Student: What are we starting from?

The target is the retrovirus-related Pol polyprotein from transposon TNT 1-94, from Endopterygota, possibly just one domain: MTTNYLVSVPKLKGRENYSEWAFAAENFLILEGMSDCIKSETVPEEIGAAGDAKTRAKLILTIDSSLYVHIKSVQTTRELWKKLKNLFDDSGFTRRISLLRSLISIRLENSVSMTSYVTQIIETSQKLSGTGFKINDEWVASLLLAGLTENIPQ

The starting design is a 68-residue minibinder: MEEEIKEFKELQKKIKHNKEIREKVREALLDYVDNHKELDFEELIELVIKHGIKVMRKLIKEEEEKNQ

A model of the two together, with the target as the first chain:
């Protein structure tokens, strides 16, 4: 008897059920022998582009259509998985929000020195990149200016 | 997006000597982040930048009107 494991994956509706969906979806991939699609940086040779495309399509069928606008541009299962995690994983999102708020909040007048001020901004931007999102360097530079007095060299 | 970041930077240059406006802009950006947590993070960053531009334009115009 052939078991369709896909019917056991709940429909992803957003942050409210991402954790439940992700757990079920990952186990679906394990049962299909496709878990390397989300663990490897590139499409595994044993799976191939066609196998990856089929796996991505199966996962998309478990996603509520209201969310398709966010995922139309992804081309691999790995990209899909990473995009959904960035969108809906509360722990990753909460950390990114905290880091963004910190970046905006850093003030020169609250810093021991100009070097400390610049280091905090760069360090916070690098921490944010470590969560999987790279802030545009020119905007980071403009935030530096937002905290400056008239005496700051550039 | 590059054009918006460029404009953000130019507007900040206009307000760099006005601490009250700089702090109002900072508060507006933080408030925007806190009230739009439902957004995709990349989209949130883009909208924060655009919101900052909007707020800076408004505050600069209000400051100019006070001097009339």
């Amino acid at each position: 008897m052939t078991t369709n494991y896909l019917v056991s994956v709940p429909k992803l509706k957003g942050r409210e059920n991402y954790s439940e969906w992700a757990f079920a979806a990952e186990n679906f991939l394990i049962l299909e022998g496709m878990s390397d699609c989300i663990k490897s940086e590139t499409v595994p040779e044993e799976i191939g582009a066609a196998g990856d495309a089929k796996t991505r399509a199966k996962l998309i069928l478990t996603i509520d259509s209201s969310l398709y606008v966010h995922i139309k541009s992804v081309q691999t299962t790995r990209e899909l998985w990473k995009k959904l995690k960035n969108l809906f994983d509360d722990s990753g999102f909460t950390r990114r929000i905290s880091l963004l708020r910190s970046l905006i909040s850093i003030r020169l007048e609250n810093s021991v020195s100009m070097t400390s001020y610049v280091t905090q901004i760069i360090e916070t931007s690098q921490k944010l990149s470590g969560t999987g999102f790279k802030i545009n360097d020119e905007w980071v530079a403009s935030l530096l200016l937002a905290g400056l007095t008239e005496n700051i060299p550039q | 997006m590059e054009e918006e970041i460029k404009e953000f930077k130019e507007l900040q240059k206009k307000i760099k000597h006005n601490k009250e406006i700089r702090e109002k802009v900072r508060e507006a950006l933080l408030d925007y982040v806190d009230n739009h947590k439902e957004l995709d993070f990349e989209e949130l960053i883009e909208l924060v930048i655009k919101h900052g531009i909007k707020v800076m334009r408004k505050l600069i115009k209000e400051e100019e009107e006070k001097n009339q």

Tutor: Every structure and outcome here is computed, not measured. The binder's first helix lies against the target's Glu138, Trp139 and Ser142. Its second runs along the target's Ile97, Leu100 and Ile104, forming salt bridges with Arg101 and Arg107. Its third sets Phe41 among the target's Phe93, Arg96, Ile97, Leu100, Leu128 and Phe133.

Student: What does the first trial, the binder's isoleucine 45 to threonine, do?

Tutor: Predicted binding is weaker. Ile45 touches the target's Leu100, Phe133, Ile135 and Trp139, while threonine keeps only Phe133. Binder residues 38 and 39 also lose backbone hydrogen bonds to the target's Arg15. A small polar group probably suits this oily patch poorly, and Ile45 stays.

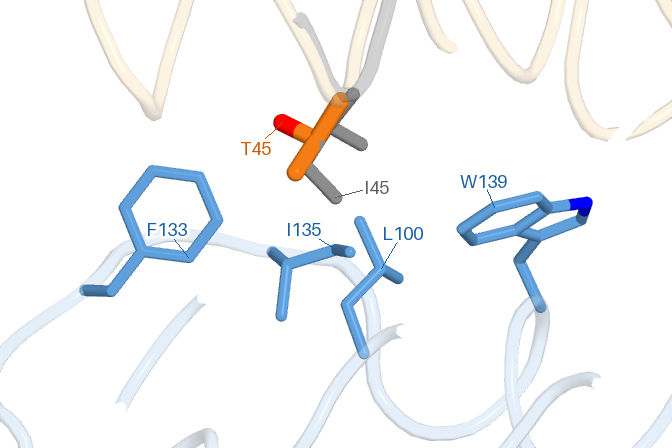
Isoleucine 45 to threonine near the target's Leu100, Phe133, Ile135 and Trp139, with the old side chain gray, the new orange and target residues blue. In every panel, a dashed line is a polar contact in that particular model; the text follows the consensus of the predictions, so the two can differ.

Student: And glutamate 42 to leucine?

Tutor: That is expected to be a much weaker binder. Glu42 rests on the target's Phe133, and with leucine no reliable bound arrangement emerges. Leucine might seem a natural partner for an aromatic ring, so the contacts don't explain this.

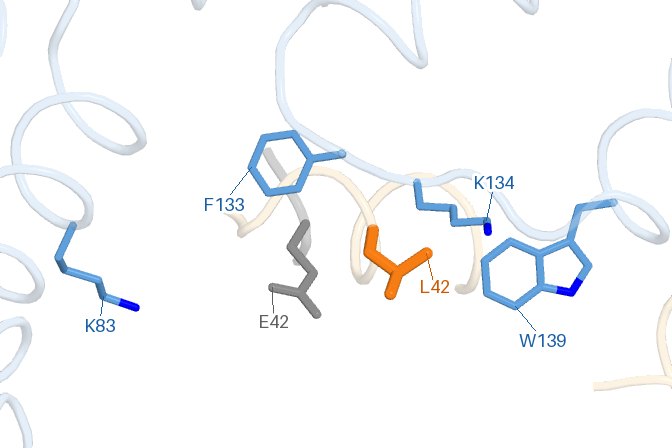
Glutamate 42 to leucine near the target's Phe133 and Lys134.

Student: What about phenylalanine 41 to tryptophan with glutamate 42 to glutamine?

Tutor: The pair is predicted to bind far more weakly, and the binder's placement becomes uncertain. Tryptophan may crowd the target pocket around Ile97, Leu100 and Leu128, but losing the charge at binder position 42 could also matter.

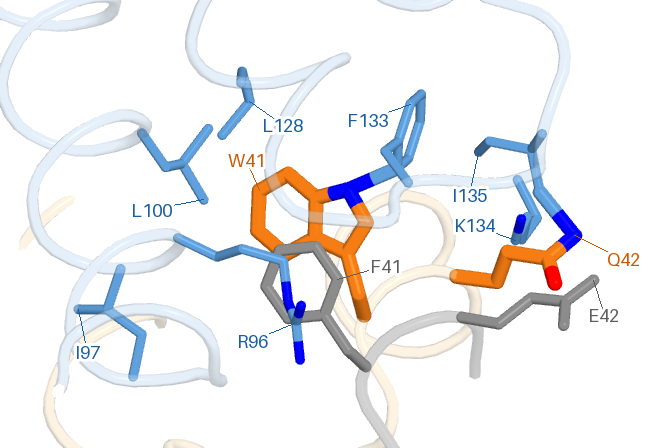
Phenylalanine 41 to tryptophan and glutamate 42 to glutamine near the target's Ile97, Leu100 and Phe133.

Student: Aspartate 34 to asparagine, with phenylalanine 41 to leucine?

Tutor: Predicted binding is much weaker, with no dependable docking. Neutral asparagine cannot keep Asp34's salt bridge to the target's Arg101, and leucine offers less bulk for Phe41's pocket. Either could be responsible.

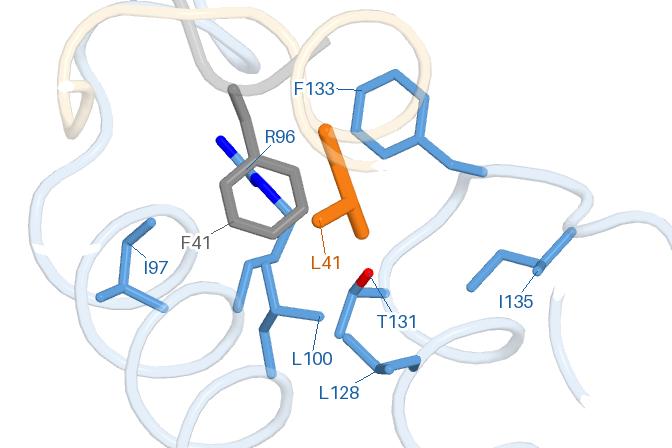
Phenylalanine 41 to leucine near the target's Ile97, Leu100, Leu128 and Phe133.

Student: How does phenylalanine 8 to lysine fare?

Tutor: It is predicted to be very harmful. Phe8 lies against the target's Trp139, while the lysine variant has no convincing position on the target. A flexible, charged chain is probably a poor substitute for ring-against-ring packing.

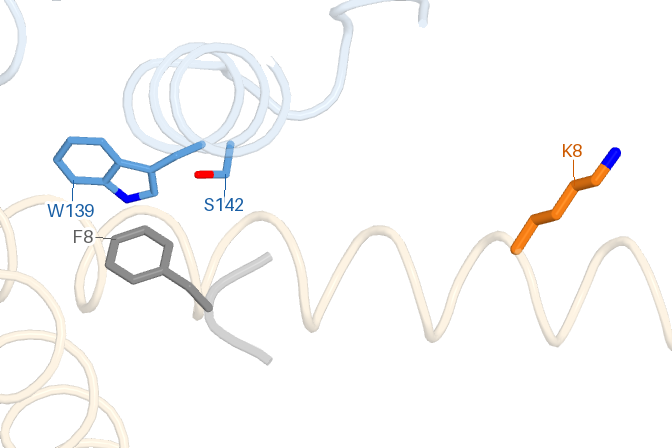
Phenylalanine 8 to lysine, laid onto the earlier design's pose, near the target's Trp139 and Ser142.

Student: And glutamine 12 to methionine?

Tutor: This is predicted to bind more tightly and becomes the best design so far. Glutamine touches the target's Ser142, whereas methionine reaches Leu145 and Ala146, nonpolar residues that likely welcome its oily chain. The binder's Arg22 and Arg26 gain hydrogen bonds to the target backbone at Leu148 and Ala146, respectively, though Ile45 loses the target's Phe133.

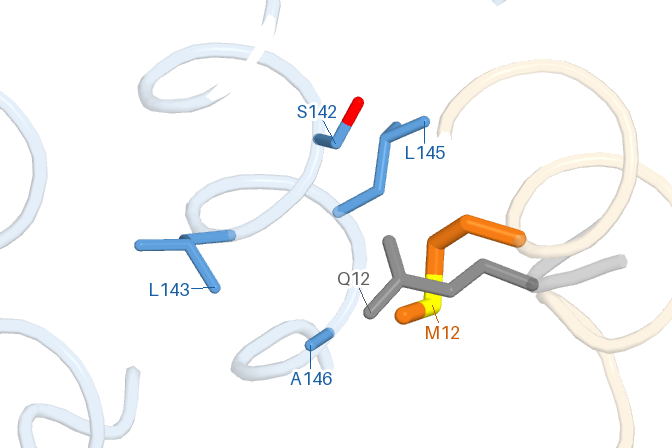
Glutamine 12 to methionine near the target's Ser142, Leu145 and Ala146.

Student: With Met12 in place, what about arginine 26 to asparagine and isoleucine 49 to tyrosine?

Tutor: Together they are predicted to be very harmful, leaving no trustworthy complex. Arg26 lies along the target's Ile104 and Arg107, which short, polar asparagine may cover poorly. Tyrosine may be too bulky where Ile49 meets the target's Trp139. The effects can't be separated.

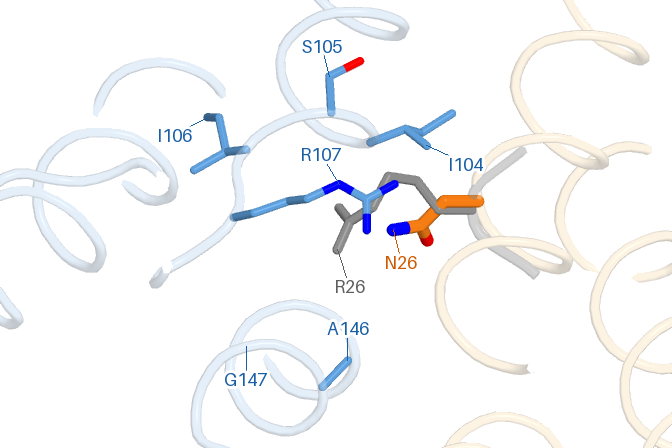
Arginine 26 to asparagine near the target's Ile104, Arg107 and Ala146.

Student: Phenylalanine 8 to valine, with glutamate 42 to methionine?

Tutor: Predicted binding is far weaker, again without a settled arrangement. Valine is hydrophobic but may be too short to replace Phe8 against the target's Trp139 and Ser142. Glu42, which touches the target's Phe133, changes too, so the cause is unclear.

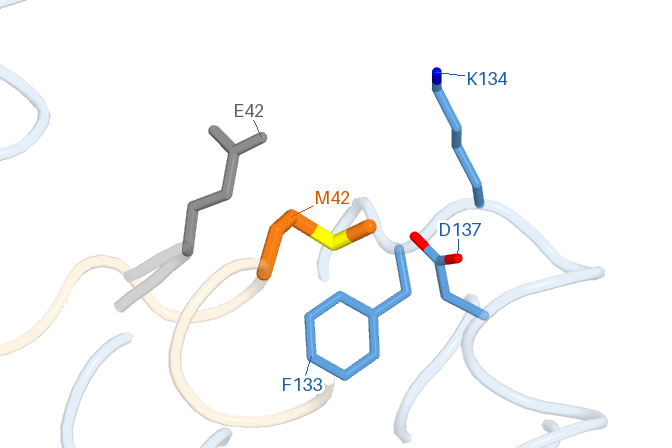
Glutamate 42 to methionine near the target's Phe133, Lys134 and Asp137.

Student: What does lysine 37 to isoleucine do?

Tutor: It is predicted to be harmless, though no real gain. This loop lysine only grazes the target's Arg15 and Phe93, and isoleucine makes no lasting contact, so little seems to be at stake. Lys37 stays.

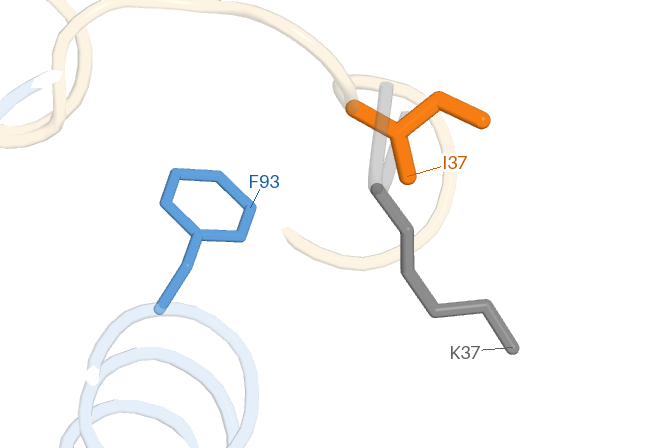
Lysine 37 to isoleucine near the target's Phe93.

Student: Aspartate 34 to phenylalanine, with isoleucine 49 to leucine?

Tutor: That is expected to be a far weaker binder, and it cannot be placed reliably. Phenylalanine removes the charge that pairs with the target's Arg101, while leucine reshapes the side chain facing the target's Trp139. The salt bridge is a plausible cause, but it isn't tested alone.

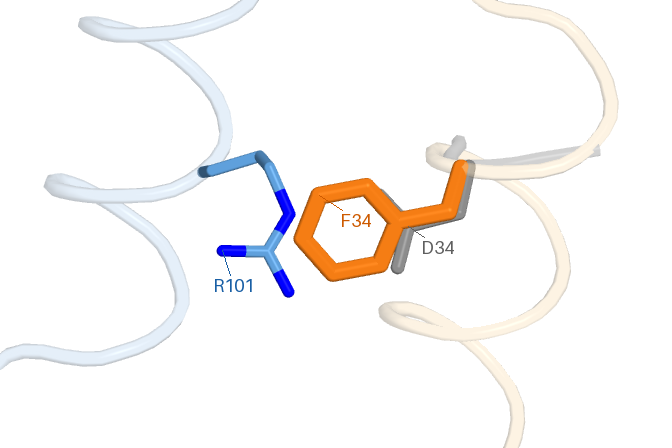
Aspartate 34 to phenylalanine, laid onto the earlier design's pose, near the target's Arg101.

Student: And methionine 12 to phenylalanine with glutamate 38 to arginine?

Tutor: Predicted binding is much weaker. Phe12 keeps the target's Ala146 but loses Leu145, and Arg38 meets the target's Glu16 where Glu38 brushed Arg15. Despite new contacts elsewhere, the binder's Arg22 and Arg26 lose hydrogen bonds to the target backbone at Ala146, and Arg22 also at Leu148. The rigid ring may fit less well, although Arg38 could contribute.

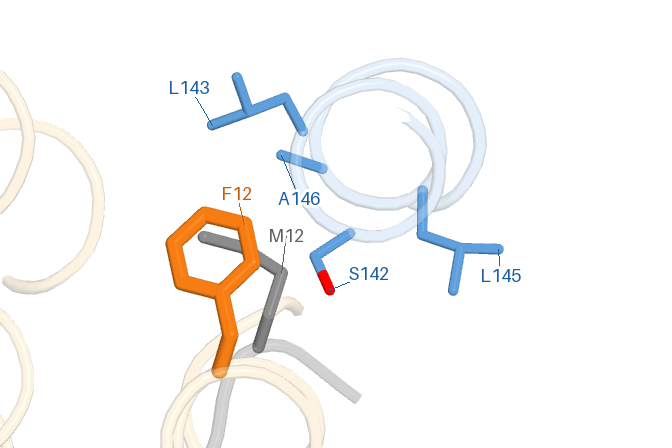
Methionine 12 to phenylalanine near the target's Leu145 and Ala146.

Student: Phenylalanine 41 to tryptophan, now with valine 48 to tryptophan?

Tutor: The variant is predicted to bind far more weakly, with no credible docking. Phe41 already sits among the target's Ile97, Leu100 and Phe133, and Val48 already reaches the target's Trp139. Larger rings may overfill either space.

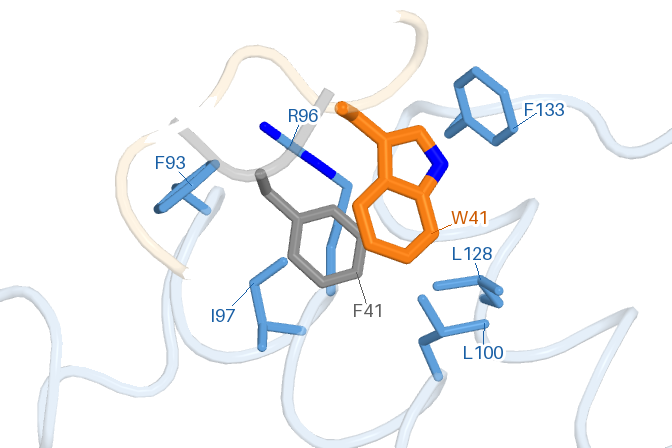
Phenylalanine 41 to tryptophan near the target's Ile97, Leu100, Leu128 and Phe133.

Student: What about lysine 9 to histidine with lysine 37 to glutamine?

Tutor: This is expected to be a stronger binder and is now the best design so far. Both lysines only skim the target. His9 packs against the target's Glu138 and Ala141 and hydrogen-bonds to Ser142, while Gln37 rests on the target's Phe93 and Ile97. The binder's Met12 gains the target's Ser142, though Ile45 loses Ile135 and Trp139. Closer fit at either mutated position could explain the gain.

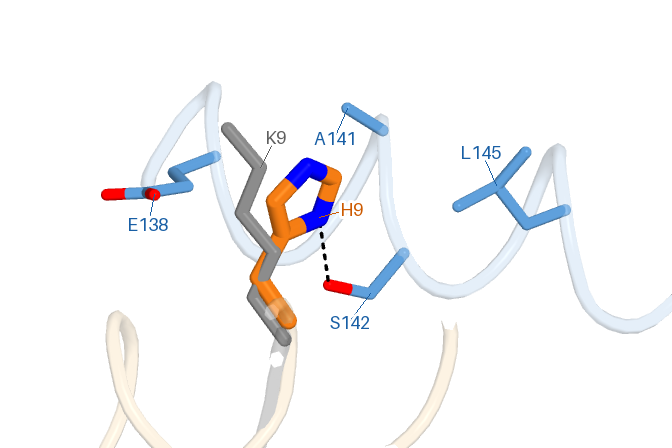
Lysine 9 to histidine near the target's Glu138, Ala141 and Ser142.

Student: Building on that, lysine 6 to histidine with phenylalanine 8 to leucine?

Tutor: They are predicted to be very harmful. Position 6 gives up only a faint contact with the target's Glu138, but Leu8 loses the target's Trp139 and hardly reaches Ser142. Since lysine and valine variants at position 8 also suffer, the missing ring is the likelier cause.

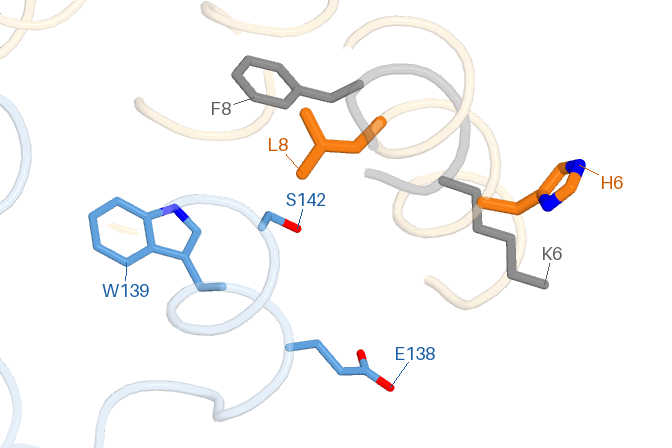
Phenylalanine 8 to leucine and lysine 6 to histidine near the target's Glu138, Trp139 and Ser142.

Student: Histidine 9 to asparagine, with phenylalanine 41 to methionine?

Tutor: Predicted binding is far weaker. Asn9 keeps the hydrogen bond to the target's Ser142 and adds one to Glu138's backbone, but loses Ala141. Met41 loses the target's Phe93, Leu100 and Leu128, and the binder's Arg22 loses its bond to the target's Ala146. New contacts from the binder's His17 and Leu44 don't compensate. An underfilled pocket is a reasonable suspect, though not isolated.

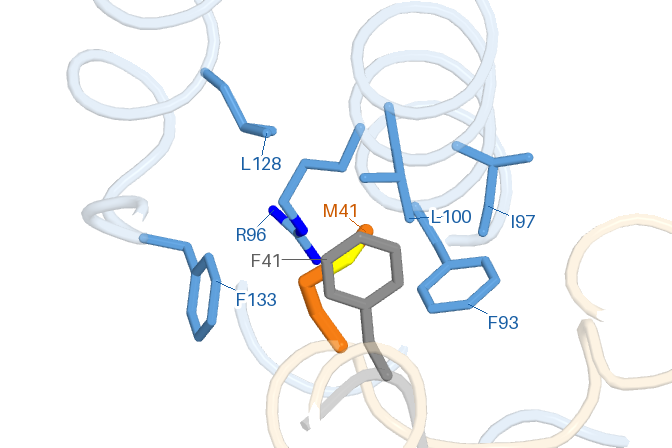
Phenylalanine 41 to methionine near the target's Phe93, Leu100 and Leu128.

Student: And aspartate 40 to glycine?

Tutor: Predicted binding is about the same. Asp40 sits in a loop without steady target contact, and glycine just brushes the target's Phe93. The binder's Ile45 regains the target's Phe133 to no clear benefit, so Asp40 stays.

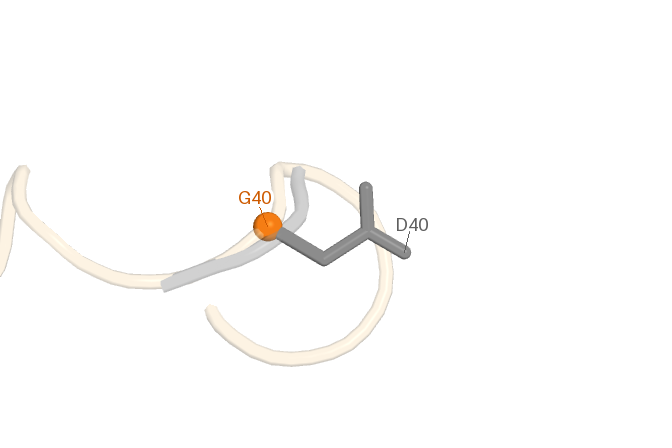
Aspartate 40 to glycine, with no target residue close enough to be drawn.

Student: What about arginine 26 to leucine with isoleucine 45 to valine?

Tutor: The pair is predicted to be helpful and is kept. Leu26 gives up arginine's hydrogen bonds to the target backbone but packs against Ile104, Arg107 and Ala146. It also removes a positive charge beside the target's Arg107, plausibly easing repulsion. Ile45 rests on the target's Leu100, while Val45 only grazes Leu100 and Trp139, staying nonpolar, unlike threonine. Neither mutation can claim the gain alone.

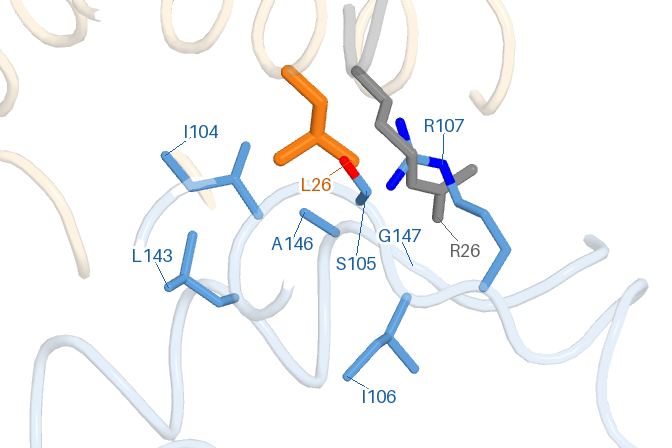
Arginine 26 to leucine near the target's Ile104, Arg107 and Ala146.

Student: Which design is best overall?

Tutor: That one, carrying His9, Met12, Leu26, Gln37 and Val45. It is predicted to bind far more tightly than the starting design, with a confidently modelled interface.

Its sequence is: MEEEIKEFHELMKKIKHNKEIREKVLEALLDYVDNHQELDFEELVELVIKHGIKVMRKLIKEEEEKNQ

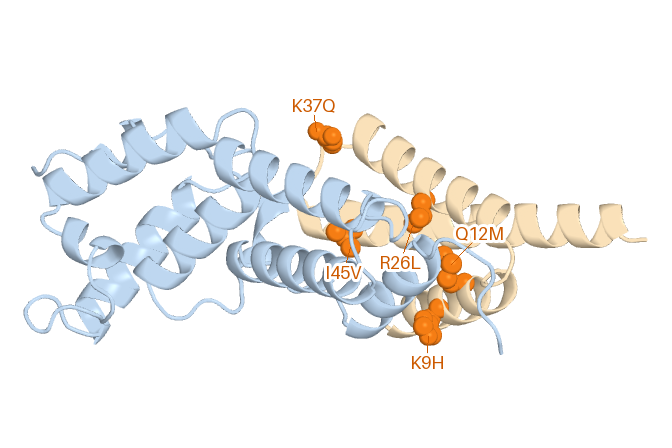
The final complex, with the target pale blue, the binder pale orange and side chains that differ from the start as orange spheres.

Student: So what does this target want from a binder?

Tutor: The predictions favor phenylalanine at binder position 8, against the target's Trp139, and at 41, in the pocket around the target's Ile97, Leu100, Leu128 and Phe133. They favor a flexible hydrophobic chain at 12, reaching the target's Leu145 and Ala146.

With less certainty, because these change in pairs, they favor histidine at 9 by the target's Ser142, leucine at 26 by its Ile104 and Arg107, aspartate at 34 by its Arg101, and glutamine at 37 by its Phe93. Binder positions 48 and 49 appear to suit valine and isoleucine against the target's Trp139, and Glu42 is worth keeping, for unclear reasons.

Avoid losing the ring at 8, putting a polar group at 45 and, probably, resizing Phe41 or adding bulky rings at 12, 48 or 49. The predictions reward hydrophobic side chains where their size and shape fit the target.